Designing a helical minibinder against ribosomal protein uL1

The target is the large ribosomal subunit protein uL1, possibly a single domain of it, a protein that binds ribosomal RNA.
Target sequence: MKNQKQKIAKVGTQSLRDALKLVKSLKRAKFDETIEIHMNLGIDATQADQAIRGSIPLPHGLGKPKIVLVFCQGENVAKAKEAGADFAGSDELIKKIQGEGWMDFDVALATQDMMGQVSRLGKVLGPRGLMPTPKAGTVVPAGGDVAMAVREFKAGKVEYRSDKGGNVHAGLGKMSFDDDKLVANITTFVETIRAVKPTGVKGNYINSITIKGTMTPGVPVSM

The site combines a helix running from Gln112 to Lys123, a loop around Met131 to Thr133, and nearby residues such as Pro127, Pro134, Lys135, Val139 and Pro141. Greasy side chains lie close to basic ones, with Arg53, Arg161 and Lys164 also within reach.

The binder is a 64-residue minibinder that meets this surface with two helices. Helix 1 places Gln15, Glu18, Met19, Tyr22 and Phe26 along the target helix. Helix 2 contributes Glu39, Leu44, Asp47, Trp51, Glu54, Tyr55 and Phe58, among others.
Starting design: NYRRNREKYEEMMKQIEEMLKYYIEFIKELLKDPGKLSEDDYELMRDSLEWFYEYVEFMMKQLQ

The predicted pose of the binder on its target:
Amino acid sequence: MKNQKQKIAKVGTQSLRDALKLVKSLKRAKFDETIEIHMNLGIDATQADQAIRGSIPLPHGLGKPKIVLVFCQGENVAKAKEAGADFAGSDELIKKIQGEGWMDFDVALATQDMMGQVSRLGKVLGPRGLMPTPKAGTVVPAGGDVAMAVREFKAGKVEYRSDKGGNVHAGLGKMSFDDDKLVANITTFVETIRAVKPTGVKGNYINSITIKGTMTPGVPVSM
Amino acid sequence: NYRRNREKYEEMMKQIEEMLKYYIEFIKELLKDPGKLSEDDYELMRDSLEWFYEYVEFMMKQLQ
Repeated sequence: MKNQKQKIAKVGTQSLRDALKLVKSLKRAKFDETIEIHMNLGIDATQADQAIRGSIPLPHGLGKPKIVLVFCQGENVAKAKEAGADFAGSDELIKKIQGEGWMDFDVALATQDMMGQVSRLGKVLGPRGLMPTPKAGTVVPAGGDVAMAVREFKAGKVEYRSDKGGNVHAGLGKMSFDDDKLVANITTFVETIRAVKPTGVKGNYINSITIKGTMTPGVPVSM
Repeated sequence: NYRRNREKYEEMMKQIEEMLKYYIEFIKELLKDPGKLSEDDYELMRDSLEWFYEYVEFMMKQLQ
């Protein structure tokens, strides 16, 4: 009898392709749902050397363009907008965010020369995960190509960050994507998370992986 | 090369000083009433320190 529960647990954890087939079979919404990943990591996210944060370019994008804001000045304002930034500017954007609590964007980039001013937004943007950070690739270095950074995030560069429970969550594509595209995006994300394992981690690093649509139950995955 | 590197260093130090000023003001505001600090306030303080450390690391790599 105890082996049956173990067998059911093994059968309940599926390959990535089978999990995607199952998730797609559970689709009930009329809109094109996001395929989400949820990973539980064996990290102590309260320790700075074990928290993880970064960004991952996805091979097939996200299917829905992000609303991109760029903190920049001078000629970079025009360059950012030409590259597809939804908002680009300096003091006026900072004051709008600070004074009005305006946060109608999905990702914020900043040129290096803006970071002294942008640091004032930590209290407003920090809790939402919207602060530009070097590790997420949302800070453009001095002399860097702001237009390229905008194009990367519009195309599907996804940010990730561990929460207090050691969990990482991300949208990695749409229900309408080919299974091959979703497999590529998900595999890239998981292998990146695996590669950034902190050195202080004891025991298992990746405890579980779950895939779901926006409106579906989660399906456990073995990778 | 020396002159370019010195100008980059001076600009980096200006940015770091500006960020330290705002971080100190931010911490002073939170500590006006330490008995009212929430778990979210502690998390925000920790995240701000981590962000500052990341930025210093980033700036140092630009000098290499």

All the structures and binding effects described here are the output of a prediction model, and none has been tested in a laboratory. In each round, replacements are made in the working design, which changes only when a variant is predicted to improve on it.

Round 1. Problem: Phe58, on the binder's helix 2, lies against the target's Gln112, Pro134, Val139 and Pro141. What does a larger aromatic ring do here, in the replacement Phe58Trp? Solution: It is predicted to be advantageous, and Trp58 joins the working design. The new side chain touches the same four target residues as the old one. Since the partners do not change, the likely gain is the broader aromatic surface that tryptophan offers to a mostly greasy pocket. Small shifts occur elsewhere, including a new hydrogen bond from the binder's Gln62 to the target's Gln112.

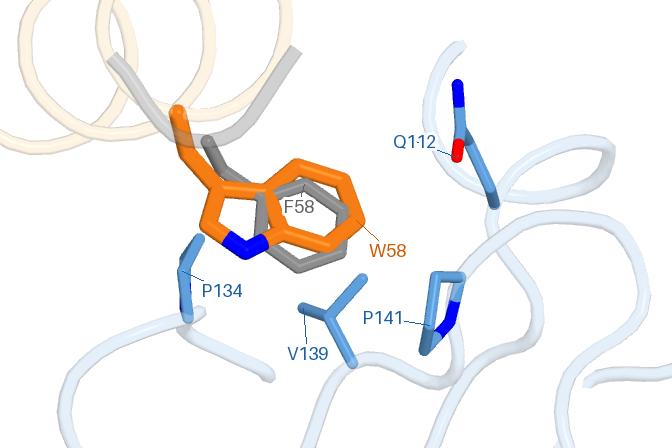
Phe58Trp beside the target's Gln112, Pro134, Val139 and Pro141, with the old side chain in gray, the new one in orange and the target residues in blue. Dashes in these pictures mark polar contacts in a single prediction; a bond that most other predictions lack is treated as absent in the text.

Round 2. Problem: Asp41 and Ser48 both sit on helix 2, and neither has a lasting contact with the target. What happens when both become histidine, as Asp41His and Ser48His? Solution: The pair scores above the working design and is carried forward. His41 still has no settled partner, whereas His48 hydrogen-bonds to the backbone of the target's Ser119 and rests on Gly122. The new contacts point to position 48, probably because histidine is larger than serine and still polar. The two replacements were never separated, though, so the credit stays shared.

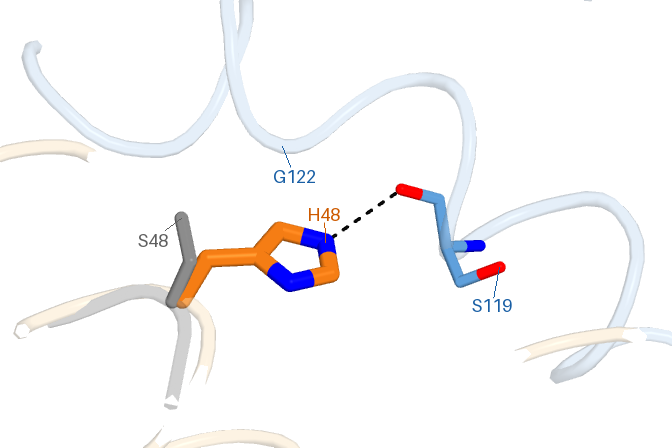
Ser48His near the target's Ser119 and Gly122.

Round 3. Problem: Tyr22, on helix 1, leans on the target's Arg120. Can a much smaller polar side chain serve there, in Tyr22Asn? Solution: Predicted affinity rises, and Asn22 enters the working design. Where tyrosine only packed against Arg120, asparagine keeps that contact, adds Ser119, and hydrogen-bonds to both Ser119 and the backbone of Gly116. A compact amide seems to suit this polar stretch of the target helix better than a bulky ring. The change has a modelled cost: His48 loses its hydrogen bond to the Ser119 backbone, and Leu44 loses its contact with Lys123.

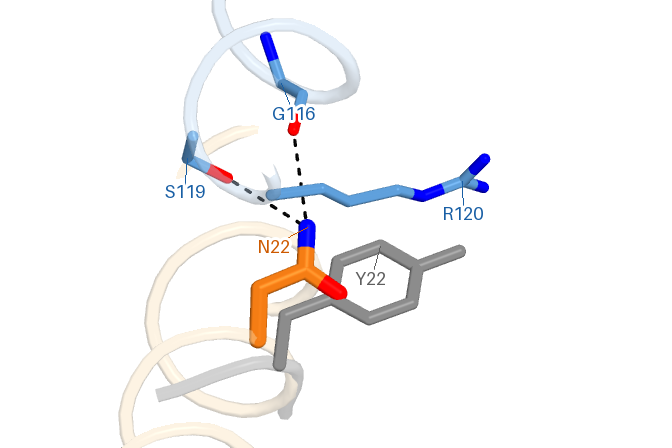
Tyr22Asn beside the target's Gly116, Ser119 and Arg120.

Round 4. Problem: Two helix 2 residues change together. Leu44 packs against the target's Pro127, while Tyr55 touches Met115 and Pro134 and hydrogen-bonds to the backbone of Gln112. What follows from Leu44Gln with Tyr55Thr? Solution: The pair is predicted to be tolerated, scoring level with the working design, which stays as it was. Gln44 only grazes Lys123, and Thr55 keeps no more than faint contact with Met115 and Pro134, without the hydrogen bond. On contacts alone, a loss might be expected. New hydrogen bonds from the binder's Gln15 to the backbones of Asp113 and Met115 may compensate, but that is a guess.

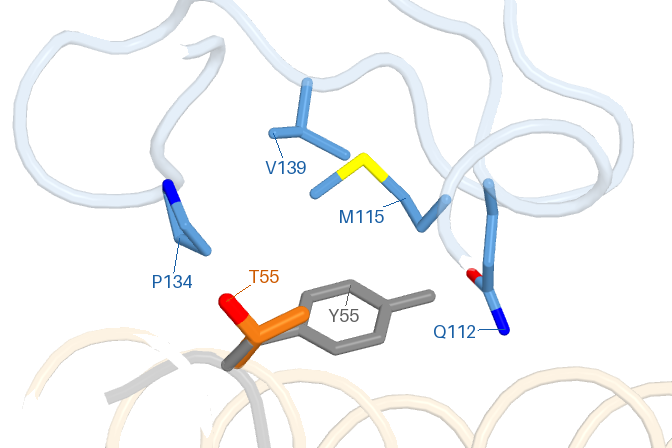
Tyr55Thr near the target's Gln112, Met115, Pro134 and Val139.

Round 5. Problem: How does Leu44Gln behave by itself, with Tyr55 left in place? Solution: Predicted affinity holds steady, and the working design keeps leucine. Both side chains pack against the target's Pro127, so the main contact survives the switch from greasy to polar. This suggests that the position does not depend strongly on a hydrophobic residue.

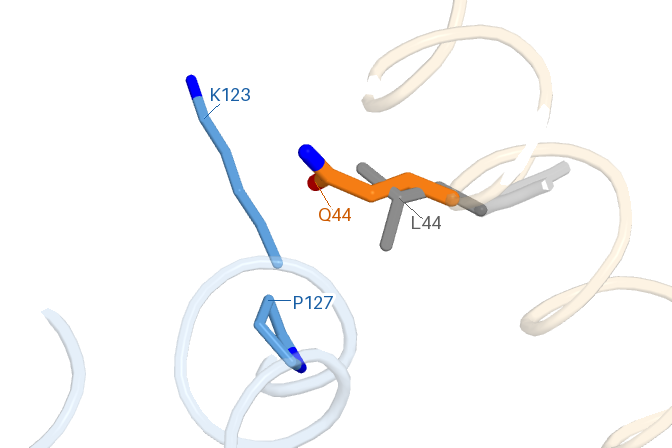
Leu44Gln beside the target's Lys123 and Pro127.

Round 6. Problem: Phe26, on helix 1, packs against the target's Lys123, and Asp33, in the loop between the helices, has no lasting contact. What do Phe26Met and Asp33Glu do together? Solution: The double variant is expected to be a stronger binder, and both replacements are carried forward. Met26 holds the same contact with Lys123 that phenylalanine had. Glu33 now forms a salt bridge with Lys123, and Leu44 regains its contact with that lysine. Glutamate's longer acidic side chain plausibly helps it reach the positive charge, but no variant isolates either change.

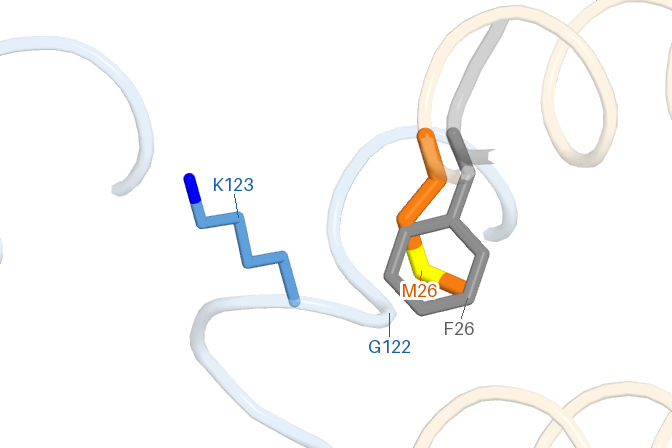
Phe26Met near the target's Gly122 and Lys123.

Round 7. Problem: Glu18, on helix 1, packs against the target's Gly116, and His48, on helix 2, rests on Ser119. How does the complex respond to Glu18Asn and His48Ser? Solution: The pair scores below the working design and is set aside. Asn18 does hydrogen-bond to the backbone of Gly116, but Ser48 has no settled contact left. Losing the larger histidine side chain is one plausible cause, and losing the negative charge at position 18 is another. The round cannot tell them apart.

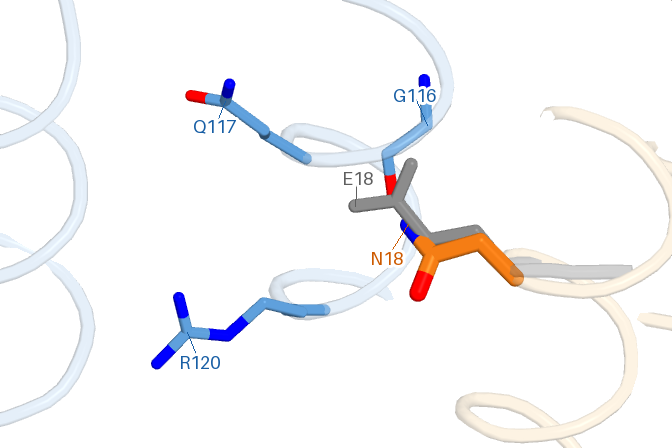
Glu18Asn near the target's Gly116, Gln117 and Arg120.

Round 8. Problem: Leu44 now touches both Lys123 and Pro127 of the target. Does Leu44Gln act differently in this updated background? Solution: It is again predicted to be tolerated, with no real shift in score, and leucine stays. Glutamine gives up Lys123 but keeps Pro127. That remaining contact may be the one that counts, since it is also present when the same replacement is made alone in the earlier background.

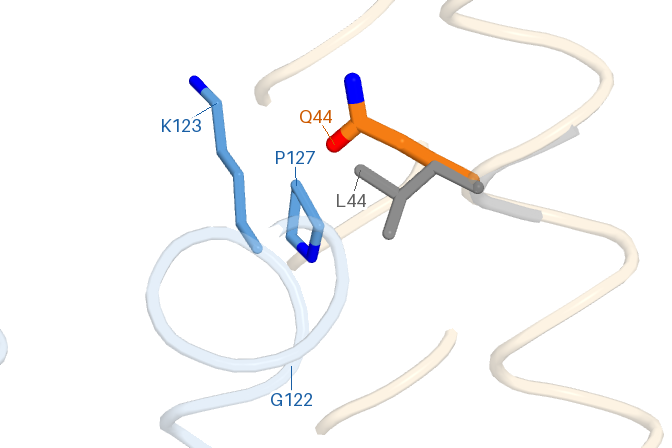
Leu44Gln beside the target's Gly122, Lys123 and Pro127.

Round 9. Problem: Trp58 covers the target's Gln112, Pro134, Val139 and Pro141. Can a small, branched greasy residue fill the same place, in Trp58Val? Solution: Predicted affinity falls, and tryptophan is kept. Val58 still touches Pro134 and picks up Lys135, but it no longer reaches Gln112, Val139 or Pro141. Valine is hydrophobic too, so size is the likelier shortfall, which agrees with the earlier comparison of phenylalanine and tryptophan.

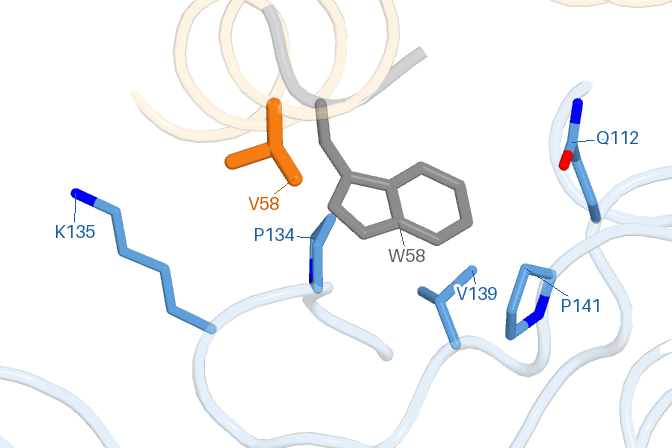
Trp58Val beside the target's Gln112, Pro134, Lys135, Val139 and Pro141.

Round 10. Problem: Met19, on helix 1, packs against the target's Gly116 and Ser119, while Gln62, near the end of helix 2, only brushes Gln112 and Pro141. What do Met19Gln and Gln62Leu bring? Solution: Together they are predicted to be severely damaging, and the working design is unchanged. Gln19 forms hydrogen bonds with Ser119 and the backbone of Met115, yet these do not rescue the score. Position 62 keeps the same faint contacts, so the loss of methionine's greasy packing is the main suspect, although the replacements were tested only as a pair. Gln15 also loses its hydrogen bond to the Gln112 backbone.

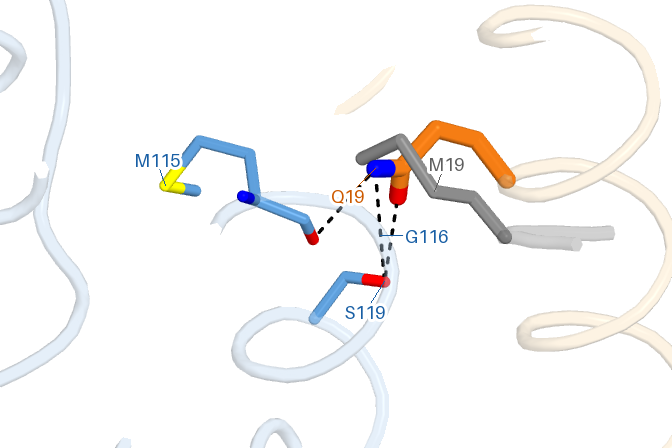
Met19Gln near the target's Met115, Gly116 and Ser119.

Round 11. Problem: Arg4, in the loop at the start of the chain, and Glu17, on helix 1, have no steady partner on the target. Does reversing both charges, with Arg4Glu and Glu17Arg, matter? Solution: The pair scores level with the working design, which stays as it is. Neither new side chain gains a lasting contact. Away from the interface, even a change of charge appears to have little predicted effect here.

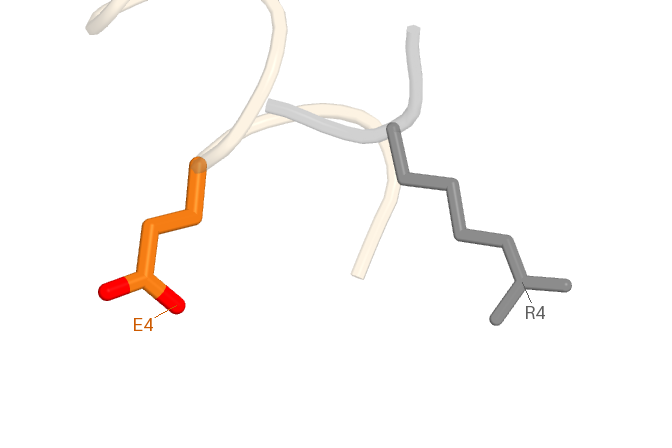
Arg4Glu, with the old binder laid onto the new pose and no target residue close enough to be drawn.

Round 12. Problem: Leu30, on helix 1, packs against the target's Lys123. Glu54, on helix 2, forms a salt bridge with Arg53, touches Pro134 and Lys135, and hydrogen-bonds to the Lys135 backbone. What do Leu30Phe and Glu54Lys do? Solution: The double variant is expected to be a far weaker binder, and it is dropped. The model no longer places the binder reliably, so there are no new contacts to interpret. Lysine at position 54 would set a positive charge beside Arg53 and Lys135, and repulsion is a reasonable inference. Leu30Phe may also contribute.

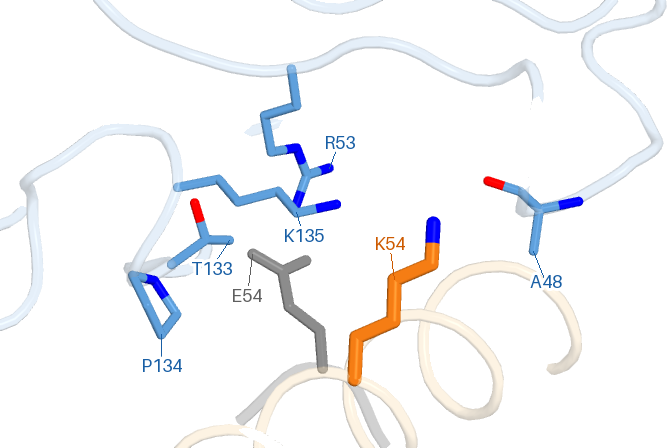
Glu54Lys, with the variant laid onto the earlier design's pose, near the target's Ala48, Arg53, Thr133, Pro134 and Lys135.

Round 13. Problem: Could a large, uncharged aromatic residue take over from Glu54? The replacements are Glu54Trp and, on helix 1, Glu18Thr. Solution: They are predicted to be strongly damaging, and both glutamates remain. Once more the binder's placement becomes uncertain, leaving no dependable contacts to compare. Tryptophan cannot replace the salt bridge with Arg53, which may explain part of the fall. Glu18Thr removes a second acidic group, so the blame cannot be assigned to one site.

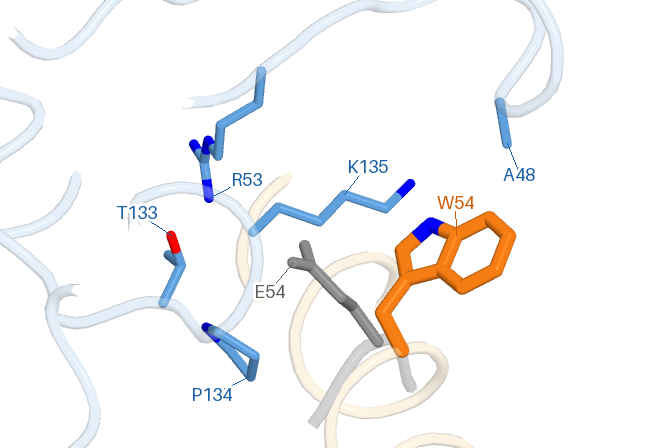
Glu54Trp, with the variant laid onto the earlier design's pose, near the target's Ala48, Arg53, Thr133, Pro134 and Lys135.

Round 14. Problem: On helix 1, Glu18 packs against the target's Gly116 and Met26 against Lys123. What is the effect of Glu18Gln with Met26His? Solution: Predicted affinity falls sharply, and the working design stands. Gln18 makes only slight contact with Gly116 and Ser119, whereas His26 still packs against Lys123. The wider losses are more telling: Glu33 loses its salt bridge with Lys123, Leu44 leaves the same lysine, and His48 leaves Ser119. Less greasy character at position 26 may be involved, but the two changes are not separated.

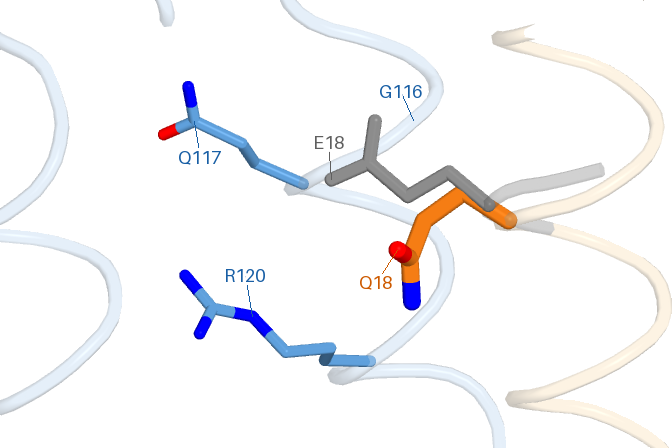
Glu18Gln near the target's Gly116, Gln117 and Arg120.

Round 15. Problem: Asp47, on helix 2, forms a salt bridge with the target's Arg161. Is that charge needed, or will Asp47Gln do? Solution: The replacement is predicted to be tolerated, with a score about equal to that of the working design, which keeps aspartate. Gln47 leaves Arg161, then packs against Gly126 and hydrogen-bonds to its backbone. The salt bridge between the binder's Glu43 and the target's Lys164 also disappears. The new polar contact may offset these losses, so this charge looks useful but not essential.

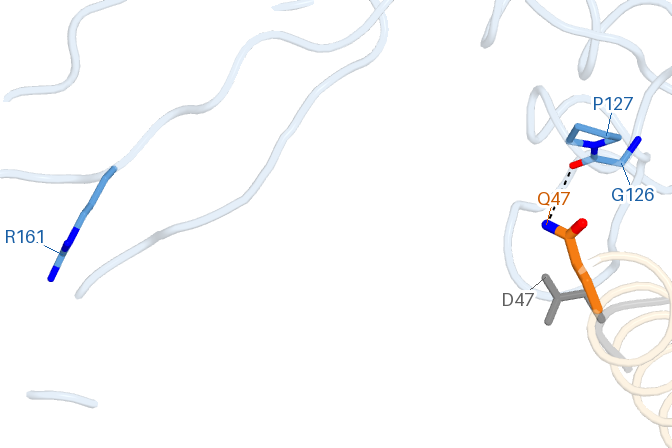
Asp47Gln near the target's Gly126, Pro127 and Arg161.

Round 16. Problem: Met45 lies on helix 2 without a lasting target contact. Does a branched side chain there, in Met45Ile, alter binding? Solution: The score barely moves, and methionine stays. Isoleucine has no settled target contact either. One greasy residue replaces another away from the interface, which fits the lack of effect.

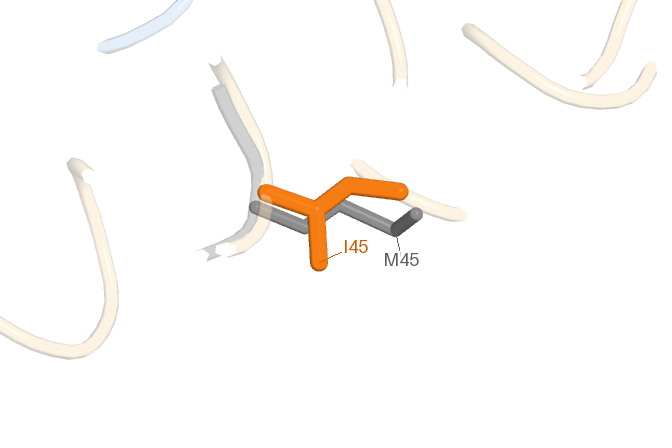
Met45Ile, with no target residue close enough to be drawn.

Round 17. Problem: Met60, further along helix 2, also lacks a steady partner on the target. What does Met60Ile change? Solution: Nothing appreciable: it is predicted to be neutral, and the working design is kept. As at position 45, both side chains are hydrophobic and neither forms a lasting contact with the target.

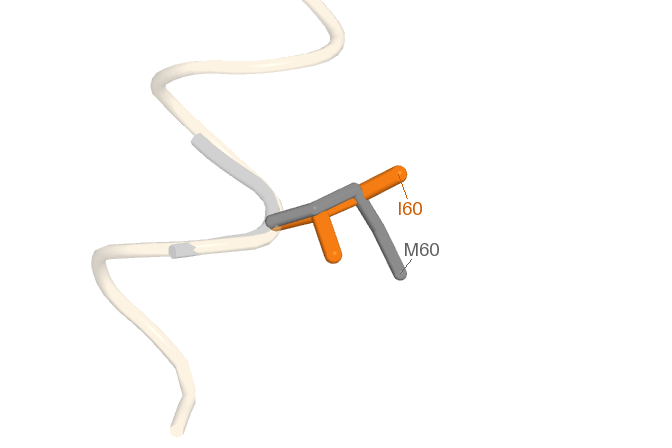
Met60Ile, with no target residue close enough to be drawn.

The best design overall is the one reached in round 6. It carries Phe58Trp, Asp41His, Ser48His, Tyr22Asn, Phe26Met and Asp33Glu, and is predicted to be a far stronger binder than the starting design.
Final design: NYRRNREKYEEMMKQIEEMLKNYIEMIKELLKEPGKLSEDHYELMRDHLEWFYEYVEWMMKQLQ

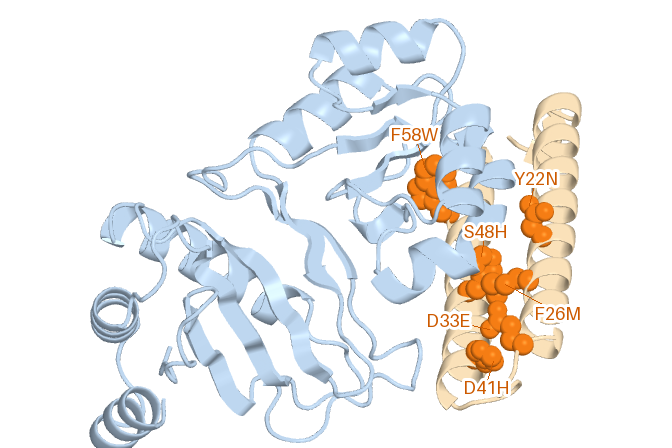
The whole final complex, with the target in pale blue, the binder in pale orange and the side chains that differ from the start as orange spheres.

What does this target want from a binder? The predictions favor a large aromatic residue at position 58, against Gln112, Pro134, Val139 and Pro141. Tryptophan scores above phenylalanine, and valine scores below tryptophan. They also favor a small polar residue at position 22, where asparagine meets Gly116, Ser119 and Arg120.

Acidic side chains suit the basic parts of the site. Glu54 faces Arg53 and Lys135, and both variants that replace it fare very badly, though each carries a second change. Glu33 pairs with Lys123 in the best design. Glu18 is worth keeping, since all three variants without it score lower, again always alongside another replacement.

Greasy contacts matter on helix 1. Methionine at position 19 looks preferable to glutamine, and methionine at position 26 looks preferable to histidine, with the same caution about paired changes. Histidine at position 48 appears helpful but has not been isolated. Trp51 makes broad contacts with Met115, Ser119, Met131 and Thr133, and is untested.

Other positions leave more freedom. Position 44 accepts leucine or glutamine, and position 47 accepts aspartate or glutamine. The changes tried at positions 4, 17, 45 and 60, all away from the target, make little predicted difference. The predictions advise against placing positive charge near Arg53 and Lys135, shrinking the side chain at position 58, or counting on new hydrogen bonds to make up for lost packing at position 19.